# Reshaping a nanobody interface on a DUF2591 protein

The target is a DUF2591 domain-containing protein from Massilia, possibly just one domain of it. The site spans several strands and their neighbouring loops, with a small contribution from a helix.

Target sequence: MSARVQVVDLTGADLDYWVARARGTPAEHLRIETVPRTDNRICVNASGPIPARFDPSTNWAIGGPIIERERIHVAPISRRESLGDLAGKWTACIHAAPVRPAVQFGESALAAAMRAYVASVYGATVGAAP

Starting nanobody: QVQLQESGGGLVQAGGSLRLSCAASGSDFDIVIVDWDRQAPGKQRELVATIAILGYINYADSVKGRFTISRDNAKNTVYLQMNSLKPEDTAVYYCNARIVSPRRGFRDYWGQGTQVTVSS

Predicted complex (target, then binder):
């Protein structure tokens, strides 16, 4: 198996992949595809009759229901609290009894929230996405 | 209910050292971000150092190399080790913490401040 990846470093399609896995989608129903003529990678869920892009980390229509269902806390980091590379970013956490909250950060509210969700299921690290 | 208690201030000669503590008391919470700010008489409050969960640390240019921020999660305490102190470091030092708990989510808490006086 490939090396472990820190959840705090997951972005884009890789983050989206692990969100799908955290929700119970089997690996064999998920693909990472490159958009033709670009370097842009996307996560595709092929569980249904028509494969569909799964992008909760950048699409509120997909990520918002996850935030609501999982009761994810999301908050901005103000300029008053400048933290070098954290300034102006977002924090998120999910309460996961009996474990401590899975606190994460992200460039956007969705990215932070989806990282917190993945961490709440798998802890600080996951495997590489395919 | 979370409360912050600062301690460790005092009078010290230039070149000396002090260690400030910011201890959070209460139940069922985690400290996410702690800032140490300072305010000298007649001046604006300024950020001195920041420590966040996941290991992020930042310092104001004026204190880099002299101050070290750290935390002890078992004691819910953040420390500011201040070495090579200068008269210009004289100020009231405040800790501000963003804390998360199941009932309250993210909330910001403030300490009362502790005086640091550096004599020449």
């Amino acid at each position: 198996m490939s090396a472990r990846v820190q959840v705090v470093d997951l972005t884009g399609a890789d983050l989206d992949y692990w969100v799908a896995r955290a929700r119970g989608t089997p690996a064999e129903h998920l693909r990472i595809e490159t958009v033709p003529r670009t370097d842009n990678r996307i996560c595709v869920n092929a569980s249904g009759p028509i494969p569909a892009r799964f992008d909760p980390s950048t699409n509120w229509a997909i990520g918002g229901p996850i935030i609501e269902r999982e009761r994810i806390h999301v908050a901005p980091i103000s300029r008053r609290e400048s933290l070098g590379d954290l300034a102006g970013k977002w924090t998120a956490c999910i309460h996961a009894a009996p474990v401590r909250p899975a606190v994460q950060f992200g460039e956007s509210a969705l990215a932070a929230a989806m990282r917190a969700y993945v961490a709440s299921v798998y802890g600080a690290t996951v495997g590489a996405a395919p | 209910q979370v409360q912050l208690q600062e301690s460790g201030g005092g009078l010290v000669q230039a070149g000396g050292s002090l260690r400030l503590s910011c201890a959070a008391s209460g139940s069922d919470f985690d400290i996410v971000i702690v800032d140490w700010d300072r305010q000298a008489p007649g001046k604006q409050r300024e950020l001195v150092a920041t420590i966040a969960i996941l290991g992020y640390i930042n310092y104001a240019d004026s204190v880099k190399g002299r101050f070290t921020i750290s935390r002890d999660n078992a004691k819910n305490t953040v420390y500011l080790q201040m070495n090579s102190l200068k008269p210009e470091d004289t100020a009231v030092y405040y800790c501000n913490a963003r804390i998360v708990s199941p009932r309250r989510g993210f909330r910001d808490y403030w300490g009362q401040g502790t005086q640091v006086t550096v004599s020449s």

All structures and binding outcomes here are computed, and none has been checked by experiment. Numbering runs sequentially along each chain and follows no antibody scheme.

## The strand face and its flanking loops

Round 1 introduces I53V/R98L/P102R. All told, the variant is predicted to bind more strongly than the start. In CDR2, Val53 keeps isoleucine's contacts with target Val103 and Phe105. In CDR3, Arg102 lies against target His95 as proline did, while Leu98 gives up arginine's salt bridge to target Glu81 and hydrogen bond to the Pro76 backbone.

Binder Asp37 loses its salt bridge, but Asp35 engages target Arg79 and Ser82, and like-charge approaches to target Arg80 and Glu81 disappear. Better electrostatics may explain the gain, though no single mutation can be credited. All three carry forward.

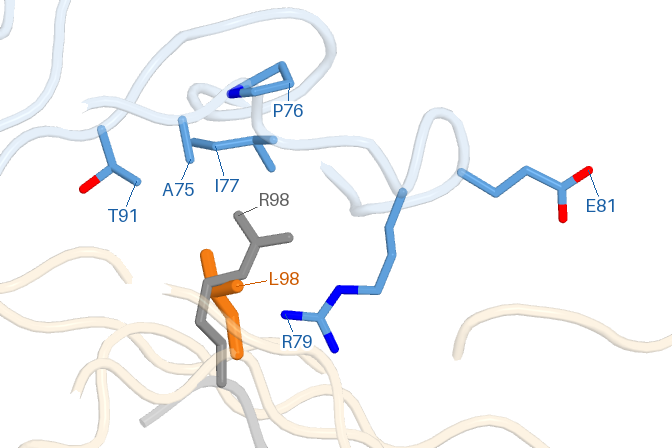
R98L near target Pro76, Arg79, Glu81 and Thr91, with the old side chain gray, the new one orange and the target blue. Throughout, dashed lines are the polar contacts of just the one model drawn; the text counts only contacts that most of the models share.

Round 2 sets I33Y/N58Q against the running best, which holds a large predicted advantage. Binder Ile33 sits among target Ile77, Leu86 and Phe105, and binder Asn58 hydrogen-bonds to the backbone of target Leu83. The variant cannot be placed reliably. Tyrosine may crowd the hydrophobic patch, or the longer glutamine may miss the backbone.

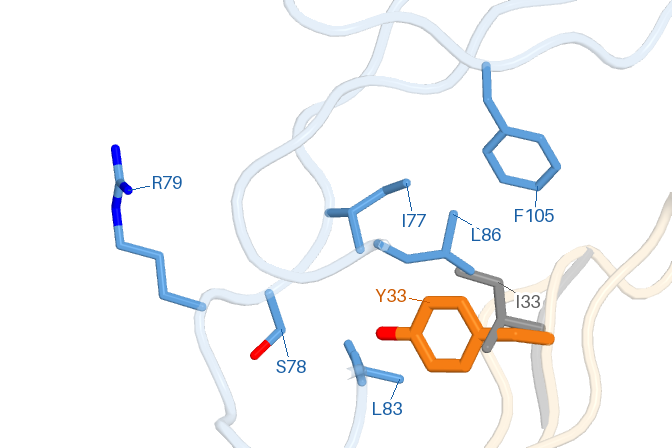
I33Y beside target Ile77, Leu83, Leu86 and Phe105.

In round 3, the modelled affinity of D28N comes out about even with the running best. Neither side chain at this CDR1 position holds a target contact, so its charge probably matters little. Asp28 stays.

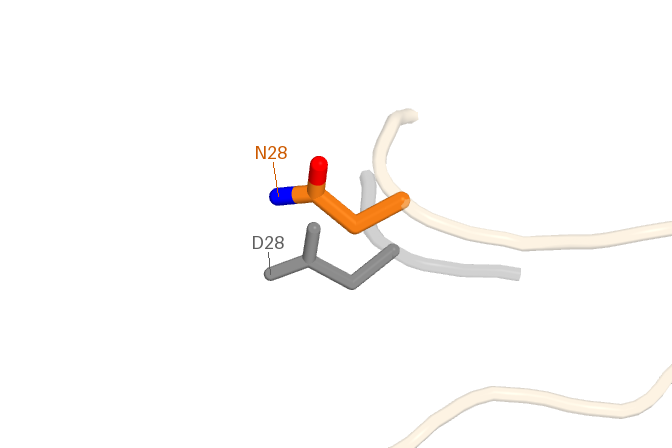
D28N, with no target residue near enough to draw.

Round 4 tries I33L/Y56L, which I'd call a heavy loser for predicted binding. Binder Ile33 and Tyr56 both rest on target Leu86 and Phe105, and the tyrosine also reaches Val8 and Asp85. With two leucines, no dependable binding mode emerges. Hydrophobicity alone seems insufficient, though either the altered branching or the missing ring could be responsible.

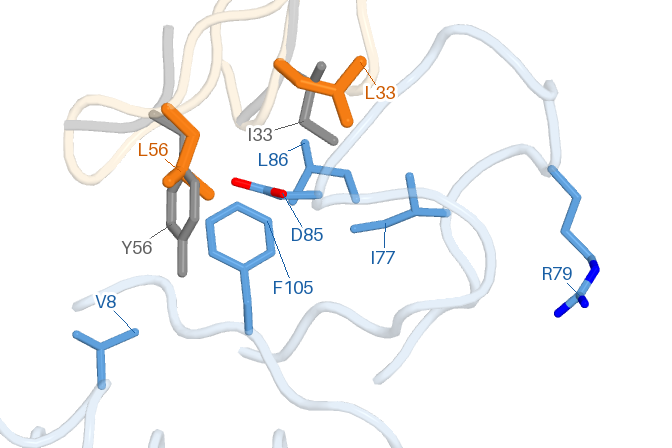
I33L/Y56L among target Val8, Ile77, Asp85, Leu86 and Phe105.

## CDR1 and CDR3 around target His95

Round 5 makes S101Y, and the variant is expected to bind far more weakly. Binder Ser101 only grazes target His73 and His95. Tyr101 gains a backbone hydrogen bond to His95, but elsewhere binder Tyr56, Asn96 and Val100 lose contacts with target Asp85, Arg79 and Cys93, respectively. Accommodating the ring may shift CDR3 unfavourably.

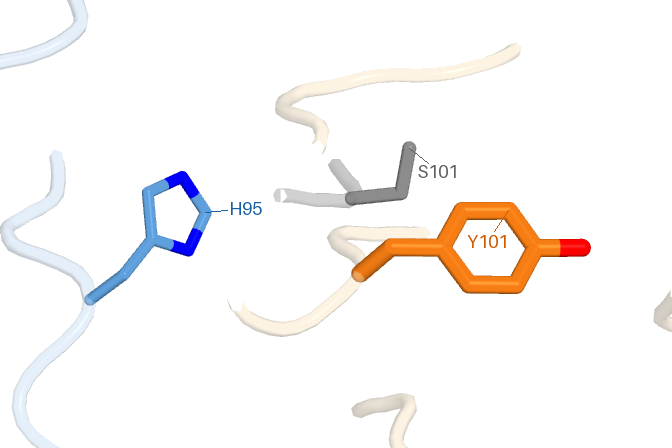
S101Y next to target His95.

Round 6 compares V32E/D35K/S101N with the running best: the computed advantage goes to the running best, by a wide margin. The variant has no trustworthy placement, but two changes look costly. Glutamate puts a charge where binder Val32 covers target Val103 and Phe105, and lysine reverses the charge that pairs binder Asp35 with target Arg79. The effect of Asn101 cannot be separated out.

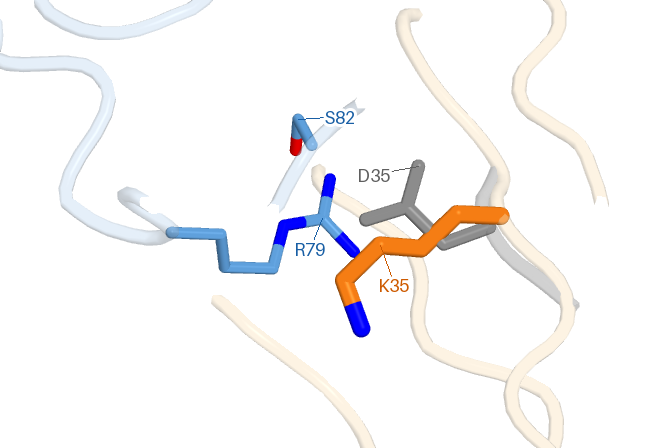
D35K laid onto the earlier design's pose, near target Arg79 and Ser82.

In round 7, the predicted affinity of F29A comes out ahead. Neither phenylalanine nor alanine makes a lasting target contact, so the effect is presumably indirect, perhaps a resettling of CDR1. Neighbouring Asp30 recovers its starting salt bridge to target Arg100 and its contact with Pro101, and binder Asn73 gains a backbone hydrogen bond to that arginine. The contacts lost in round 5 vanish here too, so they cannot alone explain that setback. F29A joins the running best.

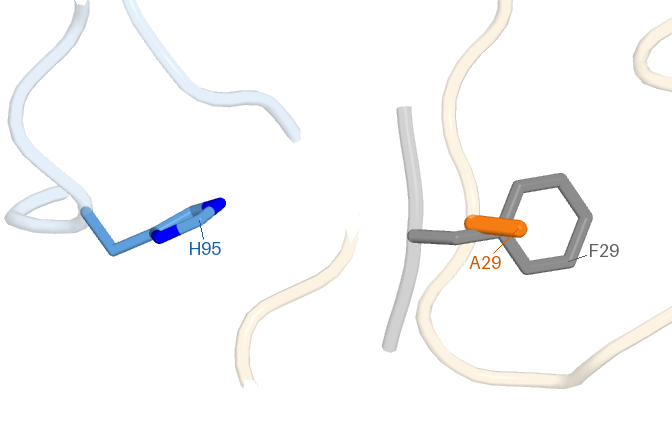
F29A with target His95.

Round 8 brings V100S/R102E, and I'd call it a loser for modelled binding, by a long way. Binder Val100 lightly brushes target Cys93, His95, Pro101 and Val103, whereas serine hydrogen-bonds to His95. Binder Glu102 leans on that histidine as arginine did, and Asn73 loses its hydrogen bond. These contacts hardly explain so large a drop; the cost of stripping water from the new polar groups may contribute.

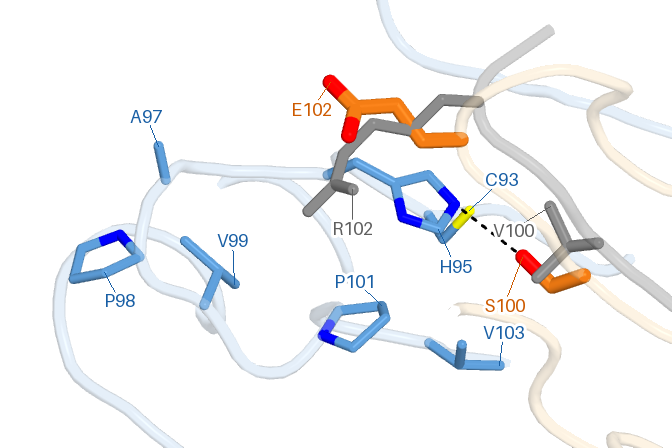
V100S/R102E near target Cys93, His95, Pro101 and Val103.

## Target Phe105 and the Arg80 loop

Round 9 tests Y56R. On balance, the variant is predicted to bind no differently. Arginine preserves tyrosine's packing against target Leu86 and Phe105 and adds a salt bridge to Asp85, while binder Ile33 slips off Phe105 and Asn73 loses its hydrogen bond. The long side chain apparently substitutes for the ring without net benefit, and Tyr56 stays.

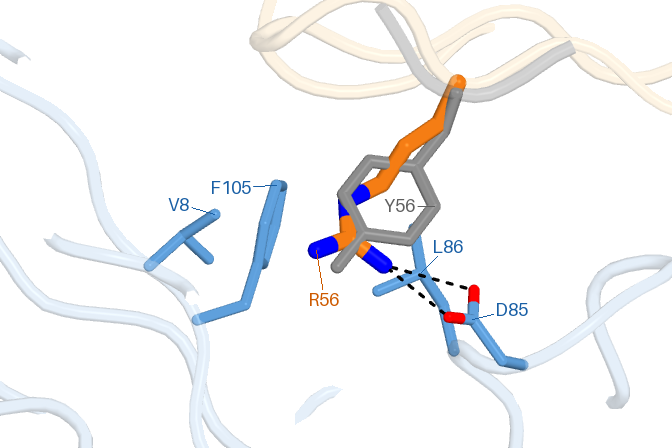
Y56R beside target Val8, Asp85, Leu86 and Phe105.

Round 10 is V32K/D35Q versus the running best, and the prediction strongly favors the running best. Binder Val32 covers target Val103 and Phe105, while Asp35 now pairs with target Arg80 and hydrogen-bonds to Ser82. The variant finds no convincing orientation. As in round 6, a charge at binder position 32 comes with loss of the acid at 35, so either could be to blame.

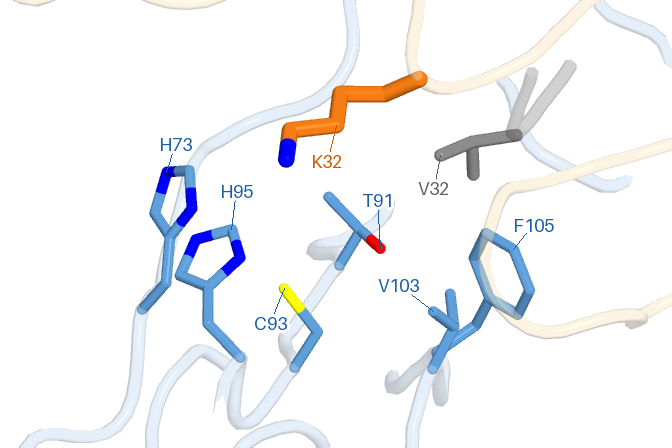
V32K near target Cys93, His95, Val103 and Phe105.

In round 11, the computed affinity of N96A is roughly level with the running best. Binder Asn96 only skims target Arg80, and alanine makes no persistent contact. Binder Tyr56 regains target Asp85 as Asn73 lets go of target Arg100. The amide looks dispensable, but the mutation is not kept.

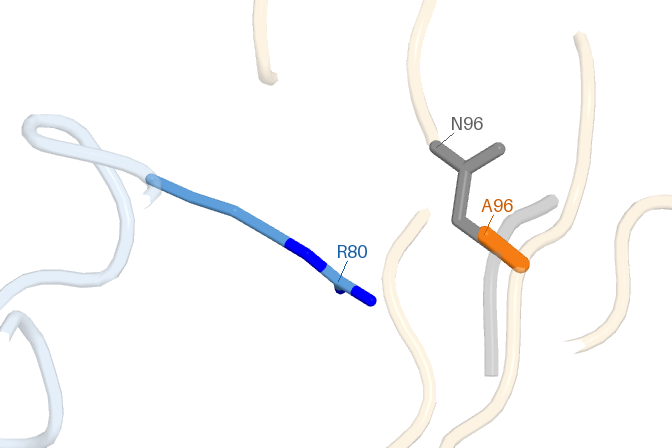
N96A beside target Arg80.

## Aromatic side chains on the strands and their rim

Round 12 tries F106I/D108Q, which I'd judge a major loss for predicted binding. Phe106 in CDR3 spreads across target His73, Ala75, Thr91, Ala92 and Cys93, whereas binder Asp108 scarcely reaches target Arg80. The variant's position is uncertain. I suspect isoleucine cannot cover the strands as a flat ring does, although the pair does not isolate that effect.

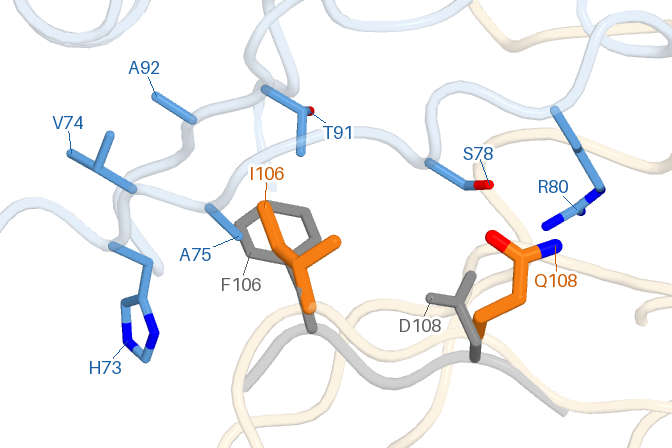
F106I/D108Q laid onto the earlier design's pose, near target His73, Ala75, Arg80 and Thr91.

Round 13 introduces D30Y/D108H. Altogether, the variant is expected to bind more strongly. Binder Tyr30 trades the salt bridge to target Arg100 for packing along Arg100, Pro101 and Val103, and binder His108 has no stable partner. Binder Tyr56 and Val100 regain target Asp85 and Cys93, and Arg102 adds a backbone hydrogen bond to target His95, though binder Ile33 and Asn73 each lose some contact. The ring's broader coverage is a plausible cause, but removing the acid at 108 could also help. Both carry forward.

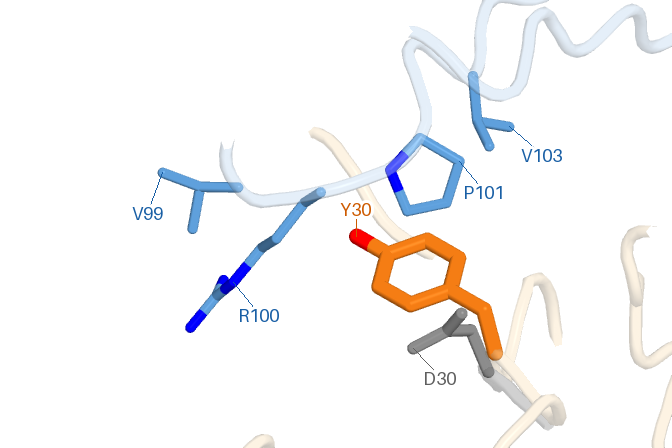
D30Y against target Val99, Arg100, Pro101 and Val103.

Round 14 puts I31L/R104E/F106Y against the running best: essentially a tie in predicted binding. Binder positions 31 and 104 have no regular target contact before or after. Tyr106 keeps most of phenylalanine's packing and adds hydrogen bonds to target Thr91 and the backbone of Ala92 and Cys93. Binder Ile33 regains target Phe105, while Arg102 loses its hydrogen bond. The new bonds may merely repay the cost of burying a hydroxyl. None of these mutations is kept.

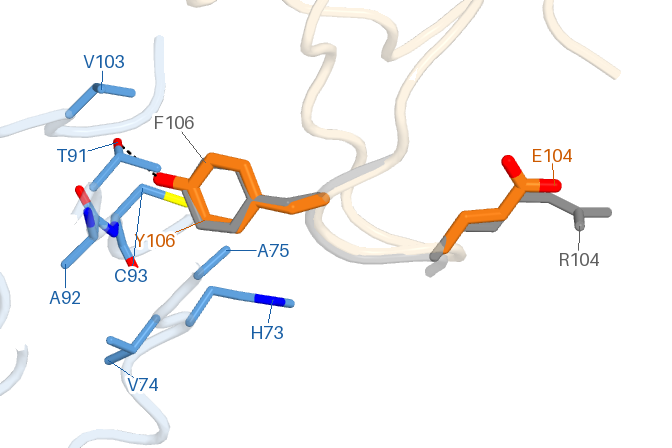
F106Y and R104E, with target His73, Thr91, Ala92 and Cys93.

In round 15, the modelled affinity of L54F/L98F falls far behind. Binder Leu54 fits against target Val8, Gln104 and Phe105, and Leu98 just reaches target Thr91. No reliable complex emerges with the phenylalanines. Either ring may be too bulky for its position.

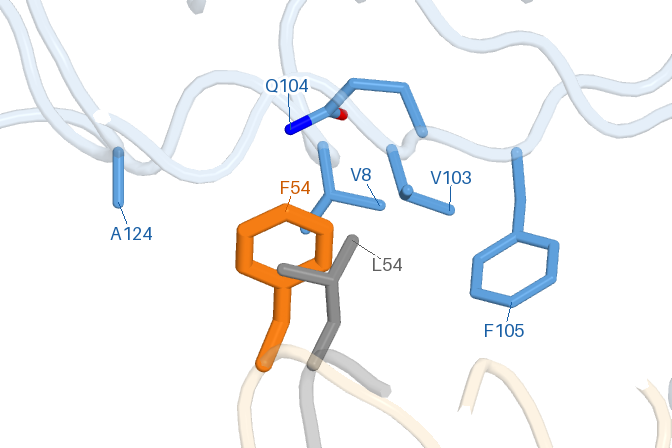
L54F among target Val8, Val103, Gln104 and Phe105.

## The assembled interface

The best design comes from round 13 and carries F29A/D30Y/I53V/R98L/P102R/D108H. It is predicted to bind far better than the start, with a confidently modelled interface.

Final nanobody: QVQLQESGGGLVQAGGSLRLSCAASGSDAYIVIVDWDRQAPGKQRELVATIAVLGYINYADSVKGRFTISRDNAKNTVYLQMNSLKPEDTAVYYCNALIVSRRRGFRHYWGQGTQVTVSS

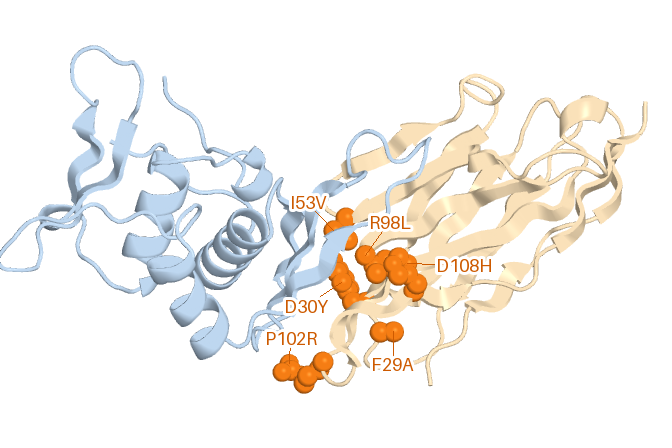
The final complex, with the target pale blue, the binder pale orange and side chains that differ from the start as orange spheres.

The predictions favor a closely fitted hydrophobic surface. Binder Val32, Ile33, Val53 and Leu54 supply aliphatic side chains over target Ile77, Leu86, Val103 and Phe105, and binder position 56 accepts tyrosine or arginine. A ring suits binder position 106, either phenylalanine or tyrosine, over the strands around target Ala75 and Cys93. At the rim, the favored design has alanine at 29, tyrosine at 30 against target Pro101, and Val100 and Arg102 by target Cys93 and His95. Its Asp35 and Asp37 complement target Arg80.

The predictions disfavor tyrosine at binder position 101. Less certainly, because the mutations came in combinations, they argue against charge at 32, reshaping Ile33, losing the acid at 35, rings at 54 and 98, serine at 100 with glutamate at 102, and losing the ring at 106. An added hydrogen bond or salt bridge does not reliably improve predicted binding here, so preserving the nonpolar fit comes first.